Interviewer: The target is a cyclic nucleotide-binding domain-containing protein from Marinimicrobia bacterium.

Target sequence: MKPLWENYFNKKNADSPVIHALQSVPVFNELTPKQFKEISRLIHKRNYKKGEIIFKKGSLGEGMYLILSGSVVIKDPESGIVFASLTNDNFFGEMALLDEEPRSAQAEATSPSHLIGFFRTDLMSLISRFPEMGNKILLNLSQVLTERLREANKLLMEKPQ

Starting minibinder: GSKIIKKILKLLKRFLKYNPKFSKEFEKVEKKISNGGGSNKVEVALLKLAAKAIRAVEKKKSS

The two are predicted to dock like this:
Amino acid sequence: MKPLWENYFNKKNADSPVIHALQSVPVFNELTPKQFKEISRLIHKRNYKKGEIIFKKGSLGEGMYLILSGSVVIKDPESGIVFASLTNDNFFGEMALLDEEPRSAQAEATSPSHLIGFFRTDLMSLISRFPEMGNKILLNLSQVLTERLREANKLLMEKPQ
Amino acid sequence: GSKIIKKILKLLKRFLKYNPKFSKEFEKVEKKISNGGGSNKVEVALLKLAAKAIRAVEKKKSS
């Protein structure tokens, strides 16, 4: 018979790997367990092999991705410049939740990877059907984009060679 | 709420100094905030503009 507290941790991990990953993403901060269950029904699971393209530069962005396991690089395919190297519990592509602009970079799996997609249509559905949850997500996304915009402004003030 | 909206507006005004082509779009969003502030439609419009600004900087860096 397993110790009680070991059973508790094992059940928790086995029952909610998607919810655990969702809880690590600032976009979903301060959601209730019920709200996480609602989101978990709307997310889209995607699996990628090493070297597979998650999305191409210039393609229409559907939304954001969260890495359950694996590794992803965000890069410019023409210059080879890597903008970010991401792994478990990292997220990317969140700006496509809000606009329909082409992807500004390529996302590529660098190992076997299991991702969750959360798309613009999912967000709009949540706002319409569940305004309290949708408003929490919008506030959280506002905070994420504020940091991104602050960084972007810093780059504008710097003079590259 | 309104605190985060004010932060984003301030950051966008700073961005506009370097990218004046976004001025008309910013004025439309700023007007919506003045008229109705705090609605999710206004908030989404502001976030869309922030995302466009971030993309514009990222394109310059990669080119």

All structures and binding effects here are computed predictions, not measurements.

The first trial makes G1S, L47M and A51L in the binder. Which binds more strongly, variant or parent sequence?

Designer: The parent sequence, by prediction. In helix 3, M47 adds contacts with target L138 and L141, and L51 with target D99 and L145, but binder I8 and R55 each lose some packing. Loop position 1 makes no lasting contact either way. Larger side chains may disturb the fit, though no single mutation can be blamed.

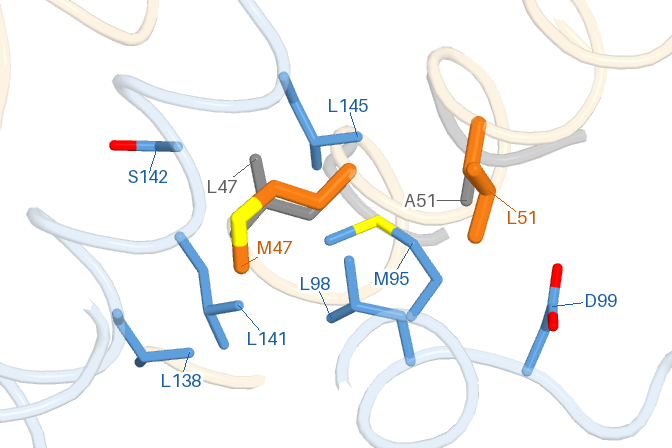
L47M and A51L near target M95, L98 and L145, with old side chains gray, new ones orange and target residues blue. Each close-up shows one of several predicted models, with close polar atoms joined by dashes; the description keeps to bonds found in a majority of the models.

Interviewer: I need a binder at least as good as the parent sequence. Does I4N with Y18M and L47M qualify?

Designer: No, it is predicted to fall far short. In helix 1, N4 trades packing against target S142, Q143 and T146 for a hydrogen bond to S142, while M18 keeps target L156 but loses M157. M47 retains leucine's partners. The reduced helix 1 packing may contribute.

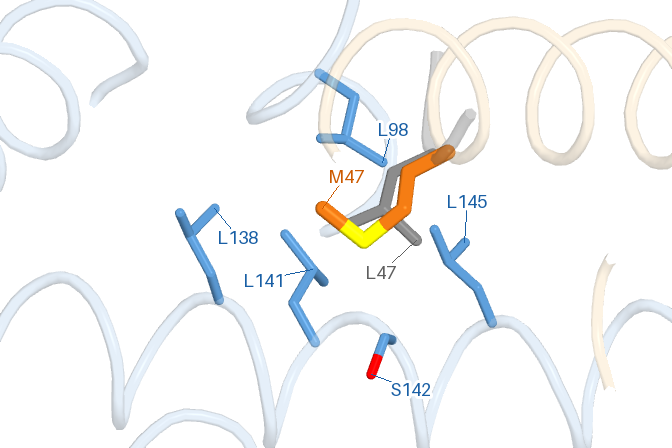
L47M beside target L98, S142 and L145.

Interviewer: Does R55L improve complementarity?

Designer: No, predicted binding worsens. In helix 3, R55 lies against target M95 and E101 and forms a salt bridge with D99. Leucine touches target M95 and D99 but cannot pair with a charge, which probably explains the loss.

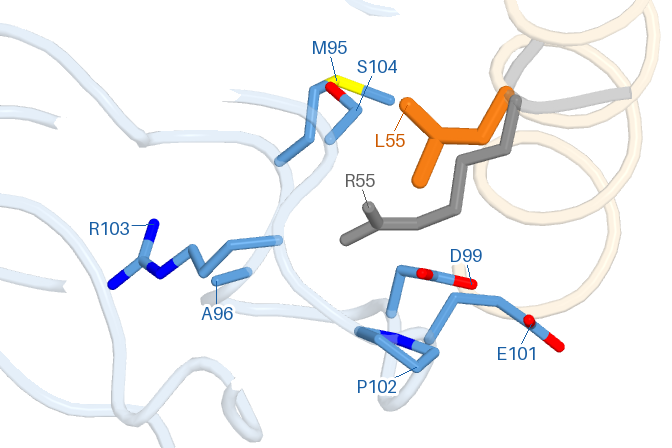
R55L near target M95, D99 and E101.

Interviewer: How do N40L, I54M and S62E together rank against the parent sequence?

Designer: The parent sequence is predicted to bind far more strongly. Along helix 3, N40 originally touches target L138, S62 touches target F83, and I54 nestles among target M95, L145, R148 and L149. The variant cannot be placed reliably, so its contacts offer no explanation.

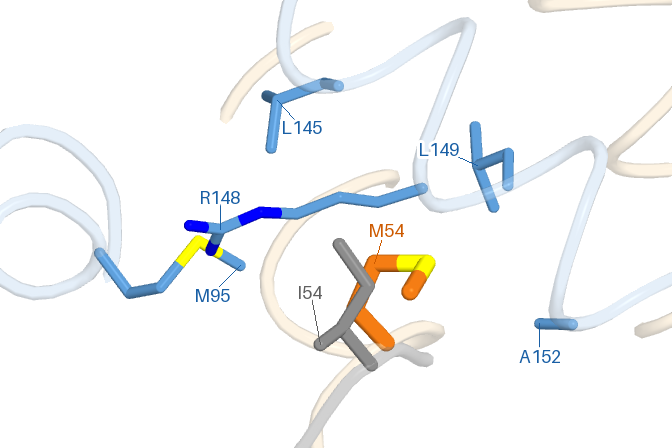
I54M with target M95, L145, R148 and L149.

Interviewer: Does K48L at least match the parent sequence?

Designer: No, its computed binding is far weaker. K48, in helix 3, rests against target L98, whereas leucine only grazes L98 and D99. Binder R55 also loses target M95. These modest changes don't fully explain such a large drop.

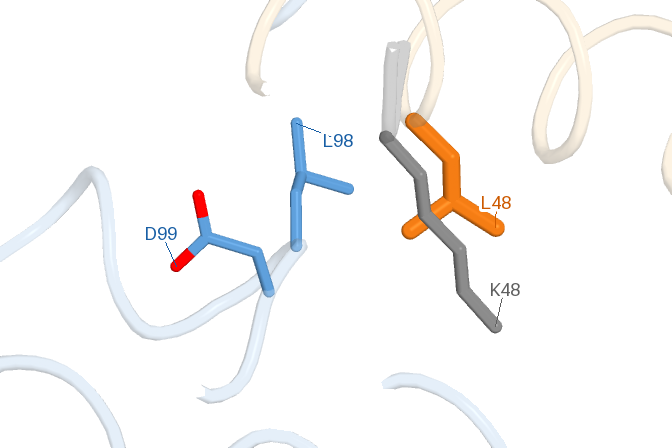
K48L beside target L98 and D99.

Interviewer: Does L47Y give a better fit?

Designer: No, modelled binding worsens greatly. Tyrosine keeps leucine's contacts with target L98, S142 and L145 and adds L138, so lost contacts aren't the explanation. Its bulky ring and polar hydroxyl may suit this largely nonpolar patch poorly.

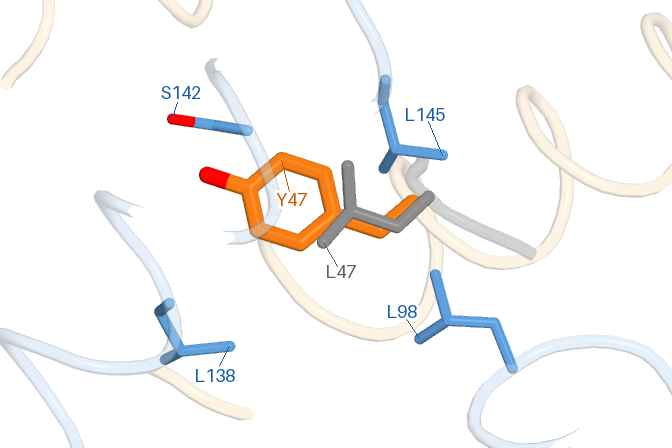
L47Y among target L98, L138, S142 and L145.

Interviewer: Which binds more strongly, the parent sequence or a variant with G1K, I4K and I54R?

Designer: The parent sequence, by a wide predicted margin. No dependable bound arrangement emerges for the variant. Charges replace two isoleucines that pack against the target, and R54 could be repelled by target R148, but the trial doesn't separate these possibilities.

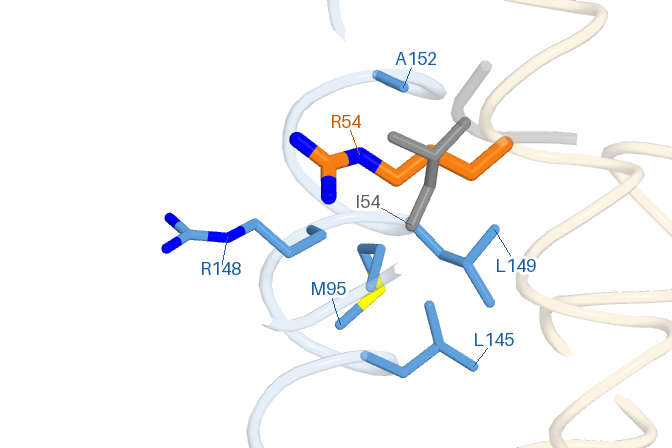
I54R with target M95, L145, R148 and L149.

Interviewer: Is R55A at least as good as the parent sequence?

Designer: No, it is expected to bind more weakly. Alanine merely brushes target D99, giving up arginine's salt bridge and packing. Together with R55L, this suggests that the target's acidic loop prefers a long, positive side chain.

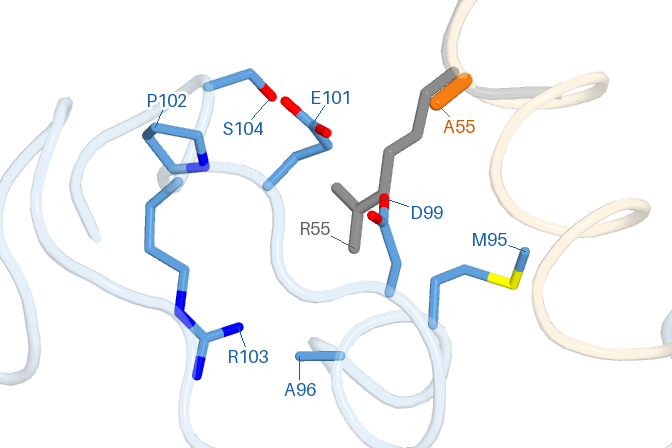
R55A near target M95, D99 and E101.

Interviewer: Does E43I improve the interface?

Designer: Yes, predicted binding improves. Glutamate at this helix 3 position hardly reaches target L138 and S142, while isoleucine settles against L138, plausibly a better match for that nonpolar surface. Binder L47 also gains target L138, and binder N40 gains packing with target N135 and a hydrogen bond to the P131 backbone. E43I joins the parent sequence.

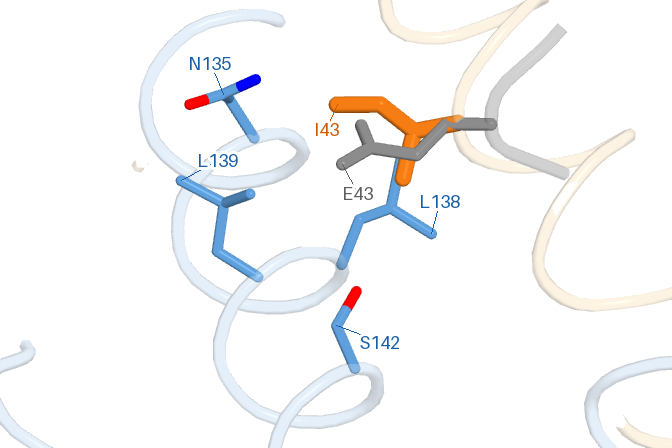
E43I near target N135, L138, L139 and S142.

Interviewer: Rank the combination of R55F, K59R and K60Y against that parent sequence.

Designer: The variant is predicted to be weaker. F55 keeps target E101 but loses M95 and the D99 salt bridge. Further along helix 3, R59 loses lysine's faint touch on target E101, and position 60 stays unengaged. This fits the earlier R55 results without isolating that position.

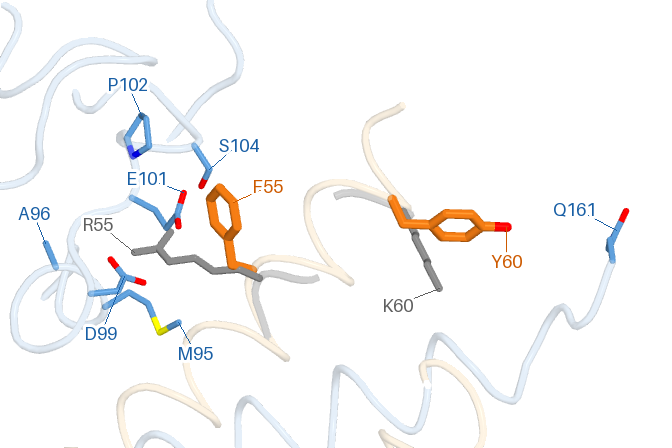
R55F and K60Y with target M95, D99, E101 and Q161.

Interviewer: Do I8V, F15L and A51V together clear the bar set by the parent sequence?

Designer: Yes, and they surpass it in the predictions. In helix 1, V8 keeps target S142. L15 keeps target L156 and adds A152 and N153, including a backbone hydrogen bond to N153. In helix 3, V51 adds target D99 and L145 to M95 and L98, although binder I54 loses L145. Medium-sized aliphatic side chains may fit more snugly here, but the credit belongs to the set, and all three are carried forward.

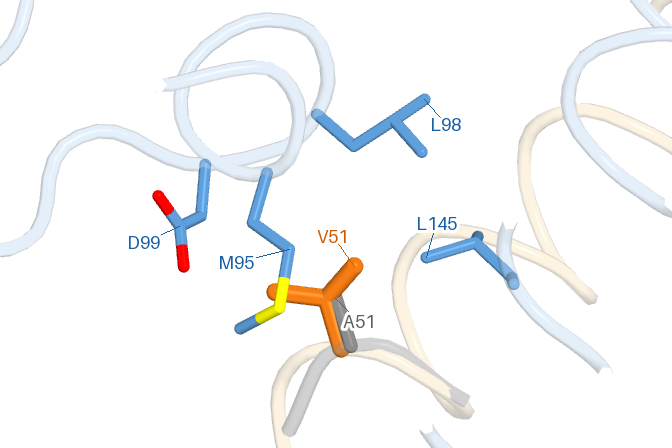
A51V among target M95, L98, D99 and L145.

Interviewer: Does K7E improve complementarity?

Designer: No, computed binding is about unchanged. Both side chains reach from helix 1 to target T146, and glutamate replaces a like-charge approach to target R150 with a salt bridge. Perhaps competing water offsets that benefit. The parent sequence keeps K7.

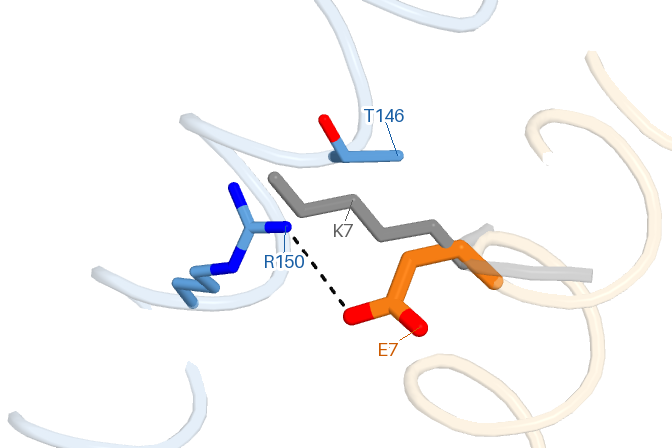
K7E beside target T146 and R150.

Interviewer: Which is stronger, L11A or the parent sequence?

Designer: Neither; their predicted binding looks equivalent. In helix 1, alanine keeps target L149 and the backbone hydrogen bond to N153, but loses T146 and R150. Leucine's extra reach seems dispensable, or binder Y18 may compensate by gaining target M157. L11 stays.

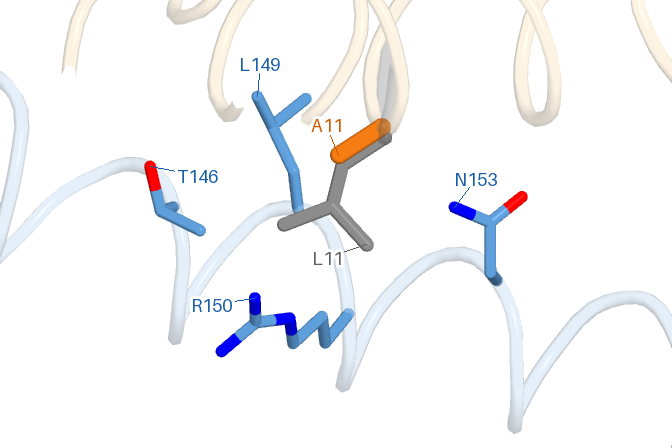
L11A near target T146, L149, R150 and N153.

Interviewer: Does N40M hold up against the parent sequence?

Designer: Yes, it is predicted to roughly match it. Methionine gives up hydrogen bonds to target N135 and the P131 backbone, but packs against P131 as well as I127, N135 and L138. Packing may substitute for the polar bonds. N40 is retained.

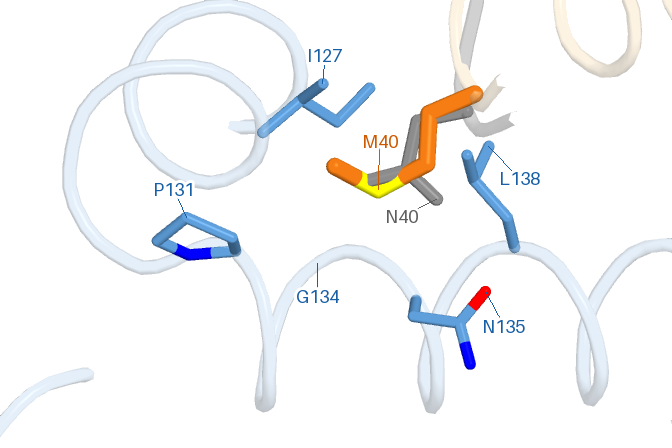
N40M among target I127, P131, N135 and L138.

Interviewer: Does combining Y18W, L47Y and E58L improve the fit?

Designer: No, predicted binding worsens sharply, and the variant's placement is too uncertain to read contacts from. In the parent sequence, Y18 touches target L156, and E58 in helix 3 forms a salt bridge with target R148, which leucine cannot make. L47Y fares badly alone, so it may account for much of this.

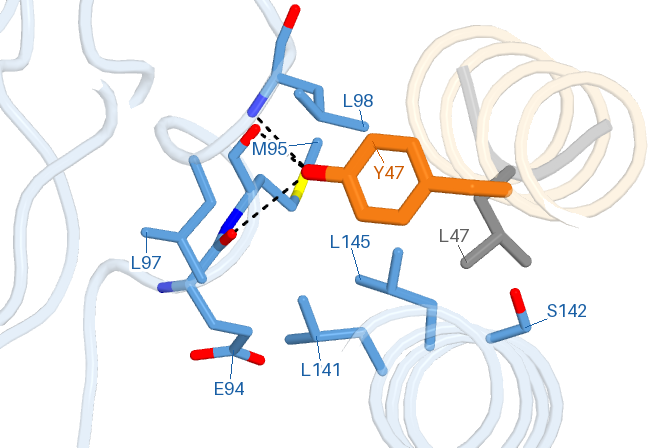
L47Y with target L98, L141, S142 and L145.

Interviewer: How do G1P, L15W and K48P together compare with the parent sequence?

Designer: They are expected to bind far more weakly. P1 picks up target L139, but binder I4 and I5 lose it. W15 holds only target L156, losing A152 and N153, and P48 scarcely meets target L98. Tryptophan may be too bulky, and proline may distort helix 3. None is kept.

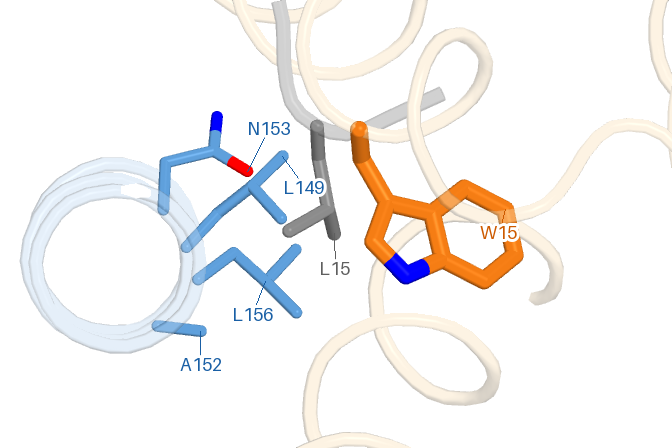
L15W near target L149, A152, N153 and L156.

Interviewer: Which design is best overall?

Designer: The one carrying I8V, F15L, E43I and A51V. It is predicted to bind far better than the start, with a confidently modelled interface.

Its sequence: GSKIIKKVLKLLKRLLKYNPKFSKEFEKVEKKISNGGGSNKVIVALLKLAVKAIRAVEKKKSS

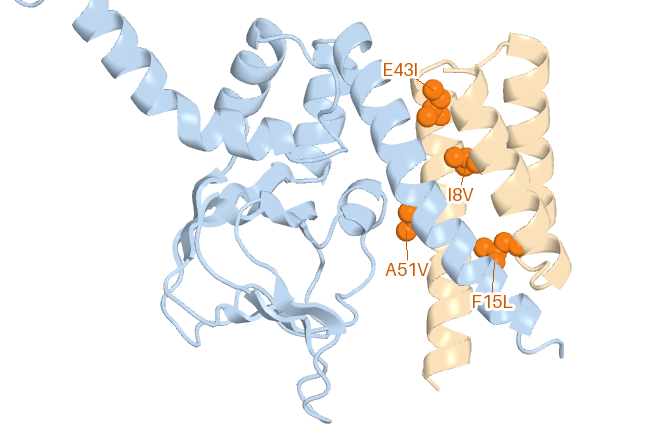
The final complex, with the target pale blue, the binder pale orange and side chains that differ from the start as orange spheres.

Interviewer: What does this target want from a binder?

Designer: The predictions favor aliphatic side chains of moderate size against its leucine-rich helical surface. On binder helix 3, I43, L47, V51 and I54 cover target L138, L98, L145 and M95. On helix 1, I4 and V8 meet target S142, and L15 meets target A152, N153 and L156. Among these, only I43 and L47 have support from single mutations.

They also favor keeping binder R55, paired with target D99, and binder K48, against target L98. Binder E58 pairs with target R148, though its contribution isn't isolated. Binder positions 7, 11 and 40 tolerate the substitutions tried.

They disfavor tyrosine at binder position 47, leucine at 48 and uncharged residues at 55. Less certainly, since these come from combined mutations, they argue against polar or charged residues at 4, tryptophan at 15, proline at 48 and replacing I54.